Researcher: What surface does this antibody Fv cover?

Modeller: A mostly helical patch near the C-terminal end of a Thermus Rad52/Rad22 family DNA repair protein, where arginines sit beside hydrophobic side chains. The structures are computed, and each binding change reflects a model's assessment of the interface rather than a measurement.

Researcher: The target sequence is: MSQKAVFEALRVPFPEEVIDVKVQTVARDGRRGQVVAYVDARAVMNRLDEVAGAEGWYDTYEVLADRLVPGRNGEERLVEVKCRLTVLGVTKEDVGEGDTLKAAFSDALKRAAVKFGVGRHLYEMEKVWVELDERGQFDREAAKAALLGRRSTGKVPNQTPKPATEAQIRFLRRLGYPEEKMVGLTASEASQLIDELTGSAGR

The starting binder is: VH: EVQLVESGGGLVQPGGSLRLSCAASGFTFSDYEMSWVRQAPGKGLEWVSVIYHDGDTEYADSVKGRFTISRHNSKNTLYLQMNSLRAEDTAVYYCARLFIKDRVWGQGTTVTVSS VL: DIVMTQSPSFLSASVGDRVTITCRASQGISRLLAWYQQKPGKAPKLLIYAANKLASGVPSRFSGSGSGTEFTLTISSLQPEDFATYYCQQDTIEPPWTFGQGTKLEIK

Folding the sequences together gives this model.
């Protein structure tokens, strides 16, 4: 089997049953969450084993930072880790982070593997906003269907409100608007807020 | 009192390099985006570069690839590294905090690029 | 880049006159326009932000108007200290934040 064919096999999208979803960002009202698709590090390692063989790849790591930073409930741990992933003699590296060493190592491996094409299609998916209940839970099947482009039963099509752009957020900062009020702001909400704060009423 | 004080200007030959500094005081420097704006002799104002609170940067096309804006938050200092200088880079360089309602400018530092 | 064009480039006027300076943007910028005053050897001073909002400490004889592509700075009764160069700047949400070429206001 050619080396080119092996690397192309690494890019094959993961089947739905190994893809999971999680909330990445919670809106300022606490009622909506932005969800993303992911696979765990085990799925990544299984793909590497299947395509390159267990002896066809290896990983090495370097802890770049392990410190306490200010957080919502006191200090939070920030761990940053570099992973060097070698597959059939080709090395690529990336940095991952987490609030534990284990989480940071797993994140670093997944990010390095994306450079070989493993799971890259998940990073190309448009993120979706879903309703959260009082306990922060959401309909996982509806969110997964929305991310994968399938219709969910009885739900409005996933016309996800686009989040506020970096430029809009930076402009609100230049106006002195509180950062805590910007979490989960949509592009439409940010545009309206900018119009209000600059006095552009009545368009 | 909010203050911005530029330094590091001077005479430099074409192709040379120079590093400008801006000392900030009277505000929480790390919370603010900071800009450089320049004014050639007898000419108008030209925005040069911005560094955001998160460290991201933007540059005017006229300086991309030659100038690097940076900040050292614990020293309350903004920098502009200018490489491959040209005669048209001759200007007064202002350090600025350009909030929409409250704009603070330094006094400027003069850069002259001449043989 | 959004090109800002001021008119006139030069204006001669007497104390007590009403003066008007215009600024045109090459594309719509909503109300995201500032006016500055600059005296020789000094940094620019903000007069107007958001097209028509007076900056803190600026005399009420200064006013701004306009939206979209056409903007005006008006000084209702010119004072001796108002002889300076005036700049408009578009400050839309994305850089580059470009300036007009300036209007020099001189005593007649």
């Amino acid at each position: 089997m050619s080396q080119k064919a092996v690397f192309e096999a690494l890019r094959v999208p993961f089947p739905e049953e190994v893809i999971d979803v999680k909330v990445q960002t919670v809106a300022r009202d606490g009622r909506r969450g932005q969800v993303v698709a992911y696979v765990d590090a085990r799925a990544v390692m299984n793909r590497l084993d299947e395509v390159a063989g267990a002896e066809g790849w290896y990983d090495t790591y370097e802890v770049l930072a392990d410190r306490l930073v200010p957080g919502r409930n006191g200090e939070e741990r920030l761990v940053e880790v570099k992973c060097r992933l070698t597959v059939l003699g080709v090395t690529k590296e990336d940095v991952g982070e987490g609030d534990t060493l284990k989480a940071a190592f797993s994140d670093a491996l997944k990010r390095a593997a994306v450079k070989f094409g493993v799971g890259r299609h998940l990073y190309e998916m448009e993120k979706v906003w879903v309703e959260l209940d009082e306990r922060g839970q959401f309909d996982r099947e509806a969110a997964k269907a929305a991310l994968l482009g399938r219709r969910s039963t009885g739900k409005v099509p996933n016309q996800t409100p686009k989040p506020a752009t970096e430029a809009q957020i930076r402009f609100l900062r230049r106006l002195g608007y509180p950062e805590e009020k910007m979490v989960g702001l949509t592009a439409s909400e940010a545009s309206q807020l900018i119009d209000e704060l600059t006095g552009s009423a009545g368009r | 009192e909010v203050q911005l004080v530029e330094s590091g200007g001077g005479l430099v030959q074409p192709g040379g390099s120079l590093r400008l500094s801006c000392a900030a005081s009277g505000f929480t420097f790390s919370d603010y985006e900071m800009s450089w704006v320049r004014q050639a002799p007898g000419k108008g104002l030209e925005w040069v570069s911005v560094i955001y609170h998160d460290g991201d940067t933007e540059y005017a096309d006229s300086v991309k690839g030659r100038f690097t804006i940076s900040r050292h938050n614990s020293k309350n200092t903004l920098y502009l590294q200018m490489n491959s200088l040209r005669a048209e880079d001759t200007a007064v360089y202002y350090c600025a905090r350009l909030f929409i309602k409250d704009r603070v400018w330094g006094q400027g530092t003069t850069v002259t690029v001449s043989s | 880049d959004i090109v800002m064009t001021q008119s006139p480039s030069f204006l001669s006027a007497s104390v007590g006159d009403r003066v008007t300076i215009t600024c045109r943007a090459s594309q719509g910028i909503s109300r995201l326009l500032a006016w500055y005053q600059q005296k020789p050897g000094k940094a620019p001073k903000l007069l107007i932000y958001a097209a028509n909002k007076l900056a803190s400490g600026v005399p009420s004889r200064f006013s701004g108007s306009g939206s979209g592509t056409e903007f005006t700075l008006t000084i209702s009764s010119l004072q001796p200290e108002d002889f300076a160069t005036y700049y408009c700047q578009q400050d839309t949400i994305e850089p580059p934040w470009t300036f007009g070429q300036g209007t020099k206001l001189e005593i007649k």

Numbering is sequential along each chain. H: and L: mark the binder's heavy and light chains, and unprefixed residues are the target's. Each mutant is compared with the template, the best design so far.

H:Asp56, in CDR-H2, forms a salt bridge with Arg170. In what direction, if any, does H:p.Asp56Pro move predicted binding?

Modeller: Downward, and the model cannot place the mutant confidently. Proline removes the charge that pairs with Arg170 and restricts the backbone; either could matter.

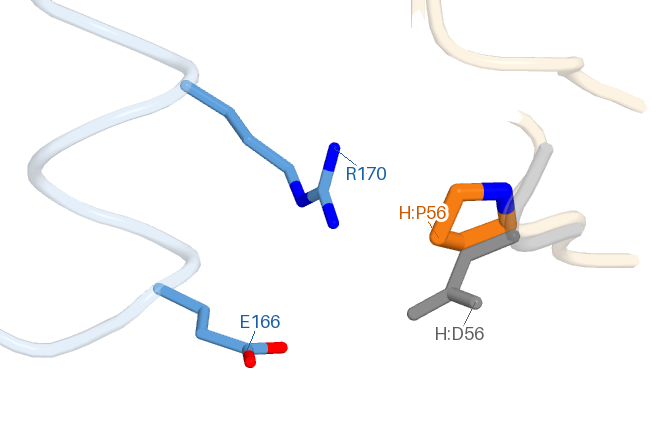
H:p.Asp56Pro near Glu166 and Arg170, with the old side chain gray, the new one orange and target residues blue. These views use one predicted model apiece and draw its polar contacts as dashes; the text goes by what most predictions agree on, which may be fewer bonds.

Researcher: The backbone of H:Asp31, in CDR-H1, hydrogen-bonds to Arg173. L:Ile93, in CDR-L3, packs against Ala167, Gln168 and Phe171, and its backbone bonds to Arg174. With H:p.Asp31Asn and L:p.Ile93Tyr, is the mutant predicted to bind more tightly?

Modeller: No, predicted binding is far weaker, with no dependable pose. Tyrosine may crowd the site, and asparagine gives up a negative charge near arginines, but their effects cannot be separated.

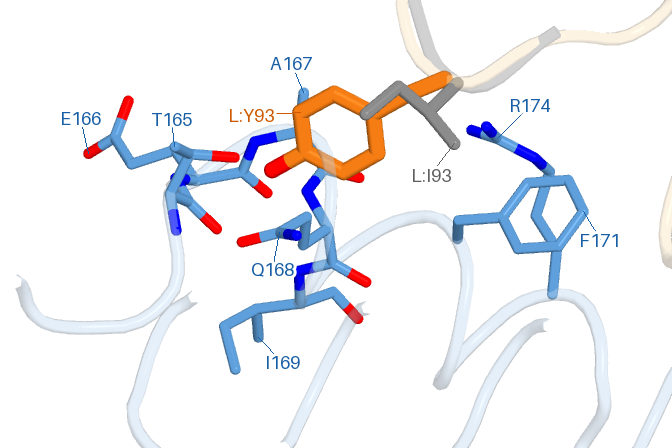
L:p.Ile93Tyr, overlaid on the template's pose, near Ala167, Gln168, Phe171 and Arg174.

Researcher: H:Tyr52 lies against Arg170, the salt-bridge partner of H:Asp56. Is modelled binding stronger or weaker with H:p.Tyr52Pro and H:p.Asp56Glu?

Modeller: Much weaker, and the binding geometry is uncertain. Glutamate keeps the charge, though with a longer reach, while proline removes the aromatic face and may distort CDR-H2.

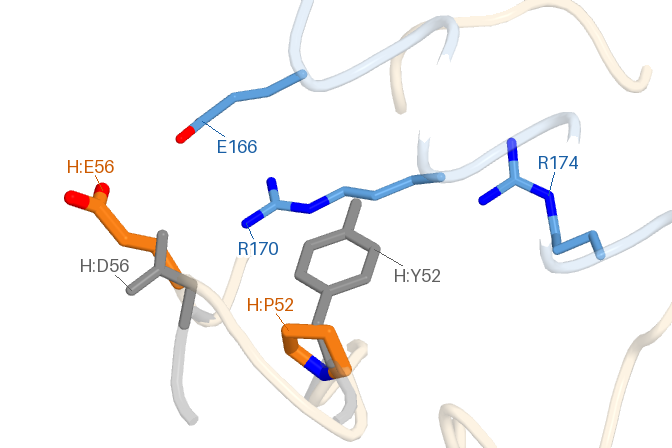
H:p.Tyr52Pro and H:p.Asp56Glu, overlaid on the template's pose, near Glu166, Arg170 and Arg174.

Researcher: H:Glu33 packs against Arg174 and forms a salt bridge with it, while L:Ile93 rests on the patch around Phe171. Would H:p.Glu33Trp with L:p.Ile93Gln count as affinity-maturing?

Modeller: No, the pair sharply erodes predicted affinity, and no convincing pose emerges. One mutation replaces a charge partner with a bulky ring, and the other makes a hydrophobic contact polar. Both are plausible costs.

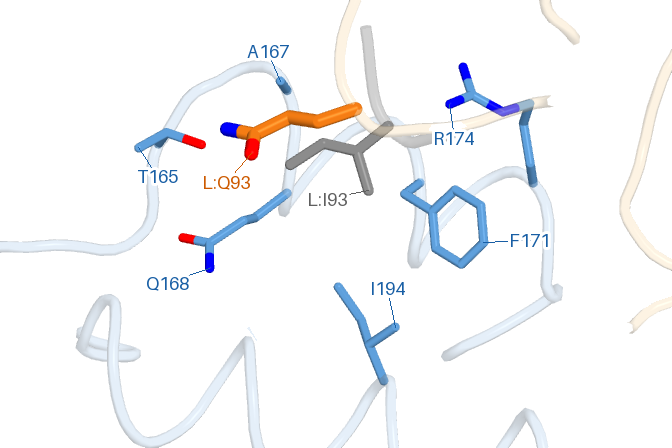
L:p.Ile93Gln, overlaid on the template's pose, near Ala167, Gln168 and Phe171.

Researcher: Would H:p.Tyr52Trp alone, changing the ring against Arg170, bind less well than the template?

Modeller: Yes, less well in the prediction, and its placement is unreliable. Tryptophan often stacks well on arginine, so perhaps the larger ring simply fits poorly here.

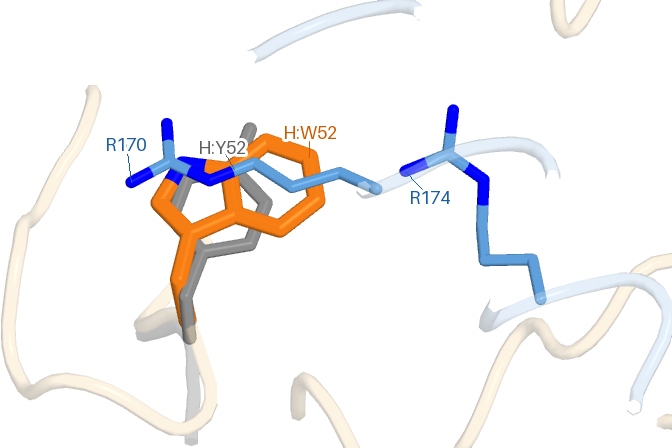
H:p.Tyr52Trp, overlaid on the template's pose, near Arg170 and Arg174.

Researcher: L:p.Ile93Leu swaps the residue on Ala167, Gln168 and Phe171 for its isomer. Which way, if any, does predicted binding move?

Modeller: Upward, so this mutant becomes the template. Leucine touches the same residues and keeps the backbone bond to Arg174, so the contacts do not explain the gain. Branching farther from the backbone may give a better fit.

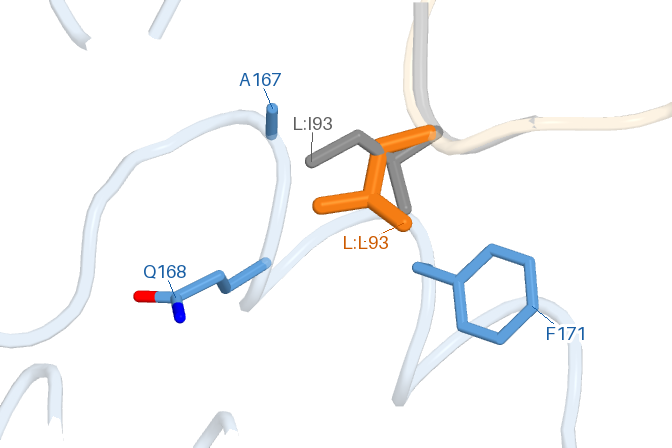
L:p.Ile93Leu beside Ala167, Gln168 and Phe171, with the old binder overlaid on the new pose.

Researcher: H:Phe99, in CDR-H3, packs against Arg173 and Arg174. Does H:p.Phe99Arg, with L:p.Leu93Ile reversing that swap, give tighter modelled binding?

Modeller: No, it is predicted to be far weaker. H:Arg99 touches only Arg174, and L:Ile93 keeps Ala167 and Phe171 but loses Gln168 and the backbone bond. The reversal probably costs something, as does, I suspect, a positive charge beside the target's arginines.

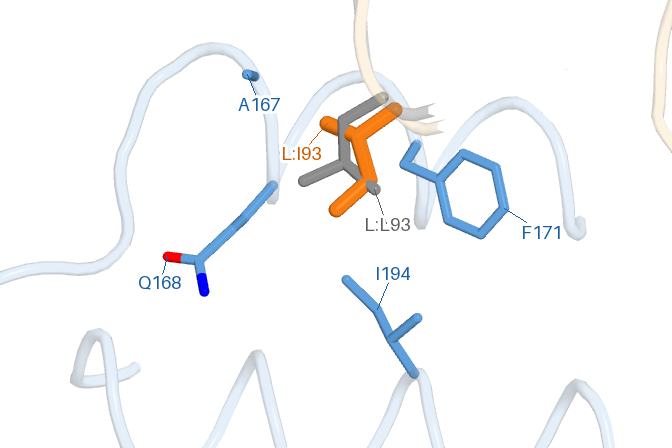
L:p.Leu93Ile beside Ala167, Gln168, Phe171 and Ile194.

Researcher: L:Ser30, in CDR-L1, has no consistent target contact, and L:Ala50, in CDR-L2, touches Thr198. Stronger or weaker with L:p.Ser30Lys and L:p.Ala50Val?

Modeller: Stronger, by prediction, and both join L:Leu93 in the template. L:Lys30 forms a salt bridge with Asp195 and packs against Ser200. L:Val50 stays on Thr198, while L:Lys53 loses its contact there. The new charge pair is an appealing explanation, but valine's extra bulk may contribute too.

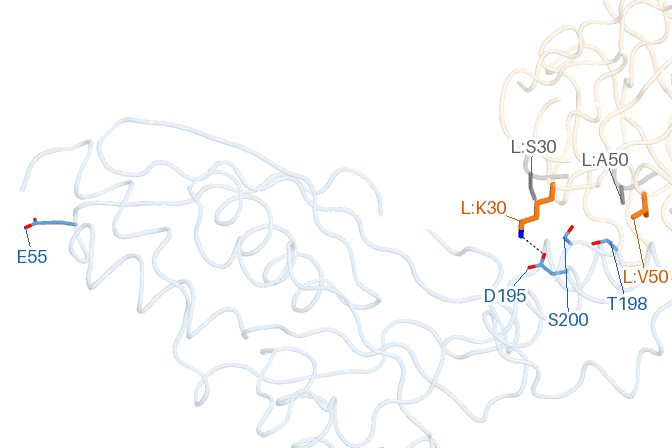
L:p.Ser30Lys and L:p.Ala50Val near Asp195, Thr198 and Ser200.

Researcher: L:Leu32 contacts Phe171 and Thr198, and L:Leu93 covers Ala167, Gln168 and Phe171. Do L:p.Leu32Ile and L:p.Leu93Gly together mature affinity?

Modeller: No, computed affinity falls steeply. L:Ile32 keeps both partners, but L:Gly93 makes only a backbone bond to Arg174. Backbone bonds also appear from H:Asp31 to Arg173 and L:Asp91 to Arg174. They apparently cannot offset the lost hydrophobic packing, though isoleucine may share the blame.

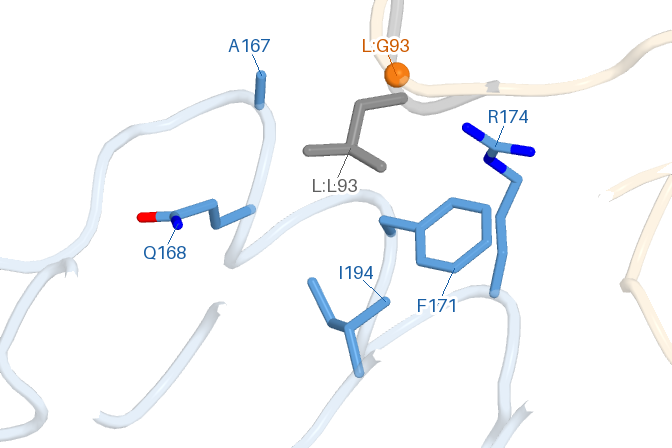
L:p.Leu93Gly near Ala167, Gln168, Phe171 and Arg174.

Researcher: H:p.Tyr52Phe and H:p.Asp56Arg alter the ring and one of the acids that meet Arg170. Is this mutant expected to bind less well?

Modeller: Yes, far less well, and the model finds no trustworthy arrangement. Turning a salt bridge into a meeting of positive charges seems likelier to hurt than losing a hydroxyl, but neither mutation is tested alone.

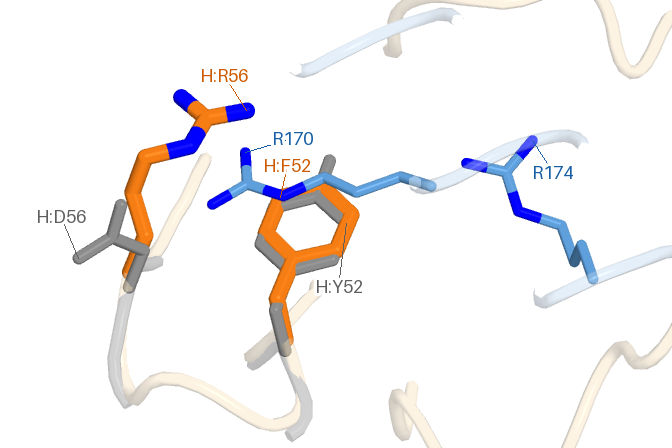
H:p.Tyr52Phe and H:p.Asp56Arg, overlaid on the template's pose, near Arg170 and Arg174.

Researcher: L:Thr92 only grazes Phe171 and Arg174, next to L:Leu93 on its hydrophobic patch. Where do L:p.Thr92Ile and L:p.Leu93Arg take predicted binding?

Modeller: A long way down, with the pose left in doubt. Arginine would bring a charge onto that patch, close to Arg174, which seems unfavorable. The isoleucine's share is unknown.

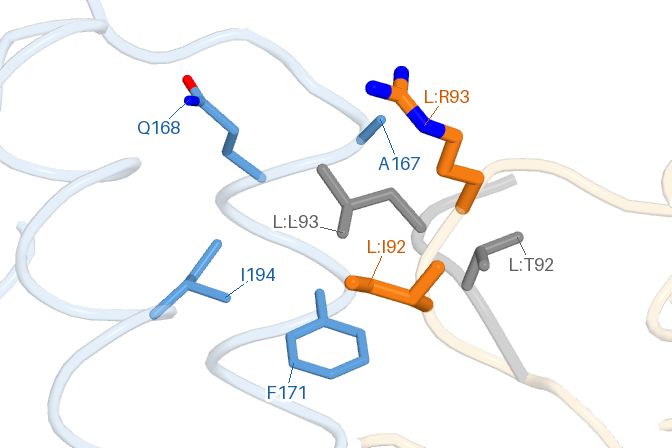
L:p.Thr92Ile and L:p.Leu93Arg, overlaid on the template's pose, near Ala167, Gln168, Phe171 and Ile194.

Researcher: H:Asp54 pairs with Arg170 but lies near the like-charged Glu166. L:Arg31 hydrogen-bonds to the backbone of Thr198 and Gly199, and packs against Gly199 and Ser200. Do H:p.Asp54Glu and L:p.Arg31Tyr tighten binding?

Modeller: No, predicted binding is essentially unchanged, so the template stays. H:Glu54 bridges both Arg170 and Arg173, still near Glu166. L:Tyr31 loses the hydrogen bonds but packs against Gly199, Ser200 and Arg203, while L:Lys30 no longer touches Ser200. Gains and losses may cancel.

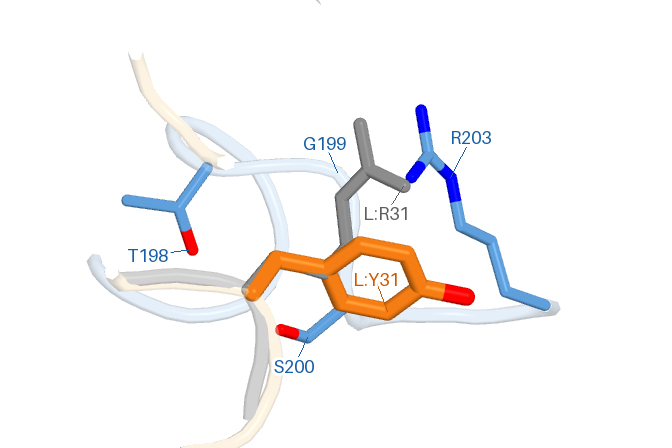
L:p.Arg31Tyr near Thr198, Gly199, Ser200 and Arg203.

Researcher: With H:Tyr52 on Arg170, and L:Leu32 on Phe171 and Thr198, do H:p.Tyr52Ser and L:p.Leu32Ile make modelled binding stronger or weaker?

Modeller: Considerably weaker. The pose shifts, H:Ser52 makes no lasting contact, and L:Ile32 keeps only Phe171. H:Asp54 and H:Asp56 lose their bridges to Arg170, and H:Phe99 leaves Arg173. In exchange, H:Glu33 touches Arg170, and the backbones of L:Asp91 and L:Thr92 bond to Arg174. The tyrosine may help hold Arg170 against the acids, though both mutations could drive the shift.

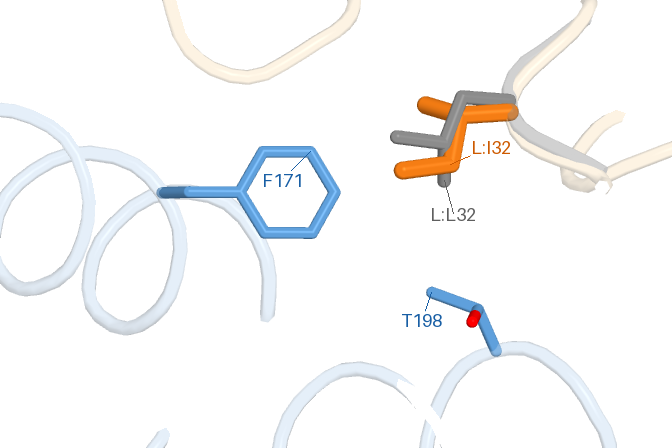
L:p.Leu32Ile near Phe171 and Thr198.

Researcher: L:Val50 sits on Thr198, and L:Leu93 on Ala167, Gln168 and Phe171. Would L:p.Val50Phe with L:p.Leu93Phe be considered affinity-maturing?

Modeller: No, predicted affinity drops. Both rings keep the old contacts, with L:Phe50 adding Phe171 and Leu175, and L:Phe93 adding Ile194. H:Phe99 trades Arg173 for Leu175 and Gly176, and the H:Asp31 backbone bonds to Arg173. The extra contacts do not account for a loss; perhaps the bulk pushes CDR-H3 from its preferred position.

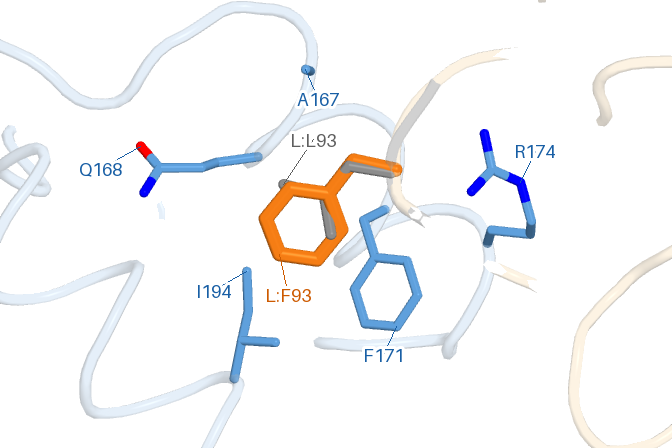
L:p.Leu93Phe near Ala167, Gln168, Phe171 and Ile194, with the old binder overlaid on the new pose.

Researcher: Would L:p.Val50Tyr alone, at that Thr198 contact, bind less well than the template?

Modeller: Yes, much less well in the model. L:Tyr50 reaches Leu175 as well as Thr198, but H:Ile100 loses its packing on Leu175 and its backbone-to-backbone bond with Arg174. H:Phe99 again leaves Arg173. The ring seems to compete with CDR-H3 for space.

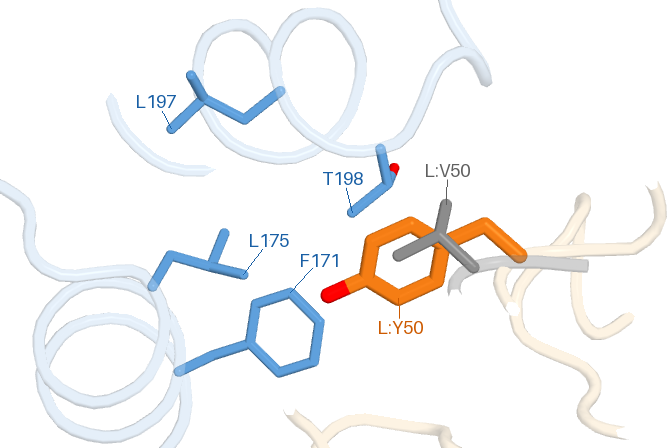
L:p.Val50Tyr near Phe171, Leu175 and Thr198.

Researcher: Which design comes out best overall?

Modeller: The one carrying L:p.Ser30Lys, L:p.Ala50Val and L:p.Ile93Leu, with the heavy chain unchanged. It is predicted to bind far better than the start, although its modelled interface is only moderately confident.

Its sequence is: VH: EVQLVESGGGLVQPGGSLRLSCAASGFTFSDYEMSWVRQAPGKGLEWVSVIYHDGDTEYADSVKGRFTISRHNSKNTLYLQMNSLRAEDTAVYYCARLFIKDRVWGQGTTVTVSS VL: DIVMTQSPSFLSASVGDRVTITCRASQGIKRLLAWYQQKPGKAPKLLIYVANKLASGVPSRFSGSGSGTEFTLTISSLQPEDFATYYCQQDTLEPPWTFGQGTKLEIK

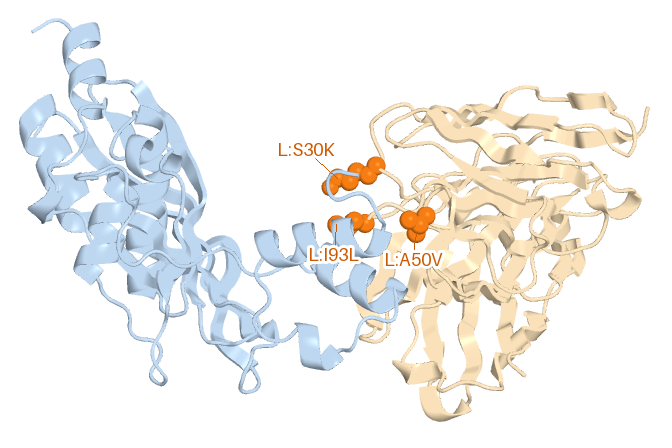
The final complex, with the target pale blue, the binder pale orange and the side chains from L:p.Ser30Lys, L:p.Ala50Val and L:p.Ile93Leu as orange spheres.

Researcher: So what does this target want from a binder?

Modeller: The predictions favor meeting its arginines with acids and rings: H:Asp54, H:Asp56 and H:Tyr52 at Arg170, H:His53 and H:Phe99 at Arg173, and H:Glu33, H:Phe99 and L:Trp97 at Arg174. Around Phe171 they favor medium aliphatic side chains, namely H:Ile100, L:Leu32 and L:Leu93, where leucine beats isoleucine directly. At the edge, they favor L:Lys30 reaching Asp195 together with a compact L:Val50 on Thr198.

They disfavor proline or tryptophan at the CDR-H2 positions tried, added positive charge near the arginines, aromatic rings at L:50, and glycine, polar or aromatic residues at L:93. Much of this rests on paired mutations, so individual blame is uncertain. In these models, extra contacts do not pay when they come with disruption of the packing on Arg173, Arg174 and Leu175.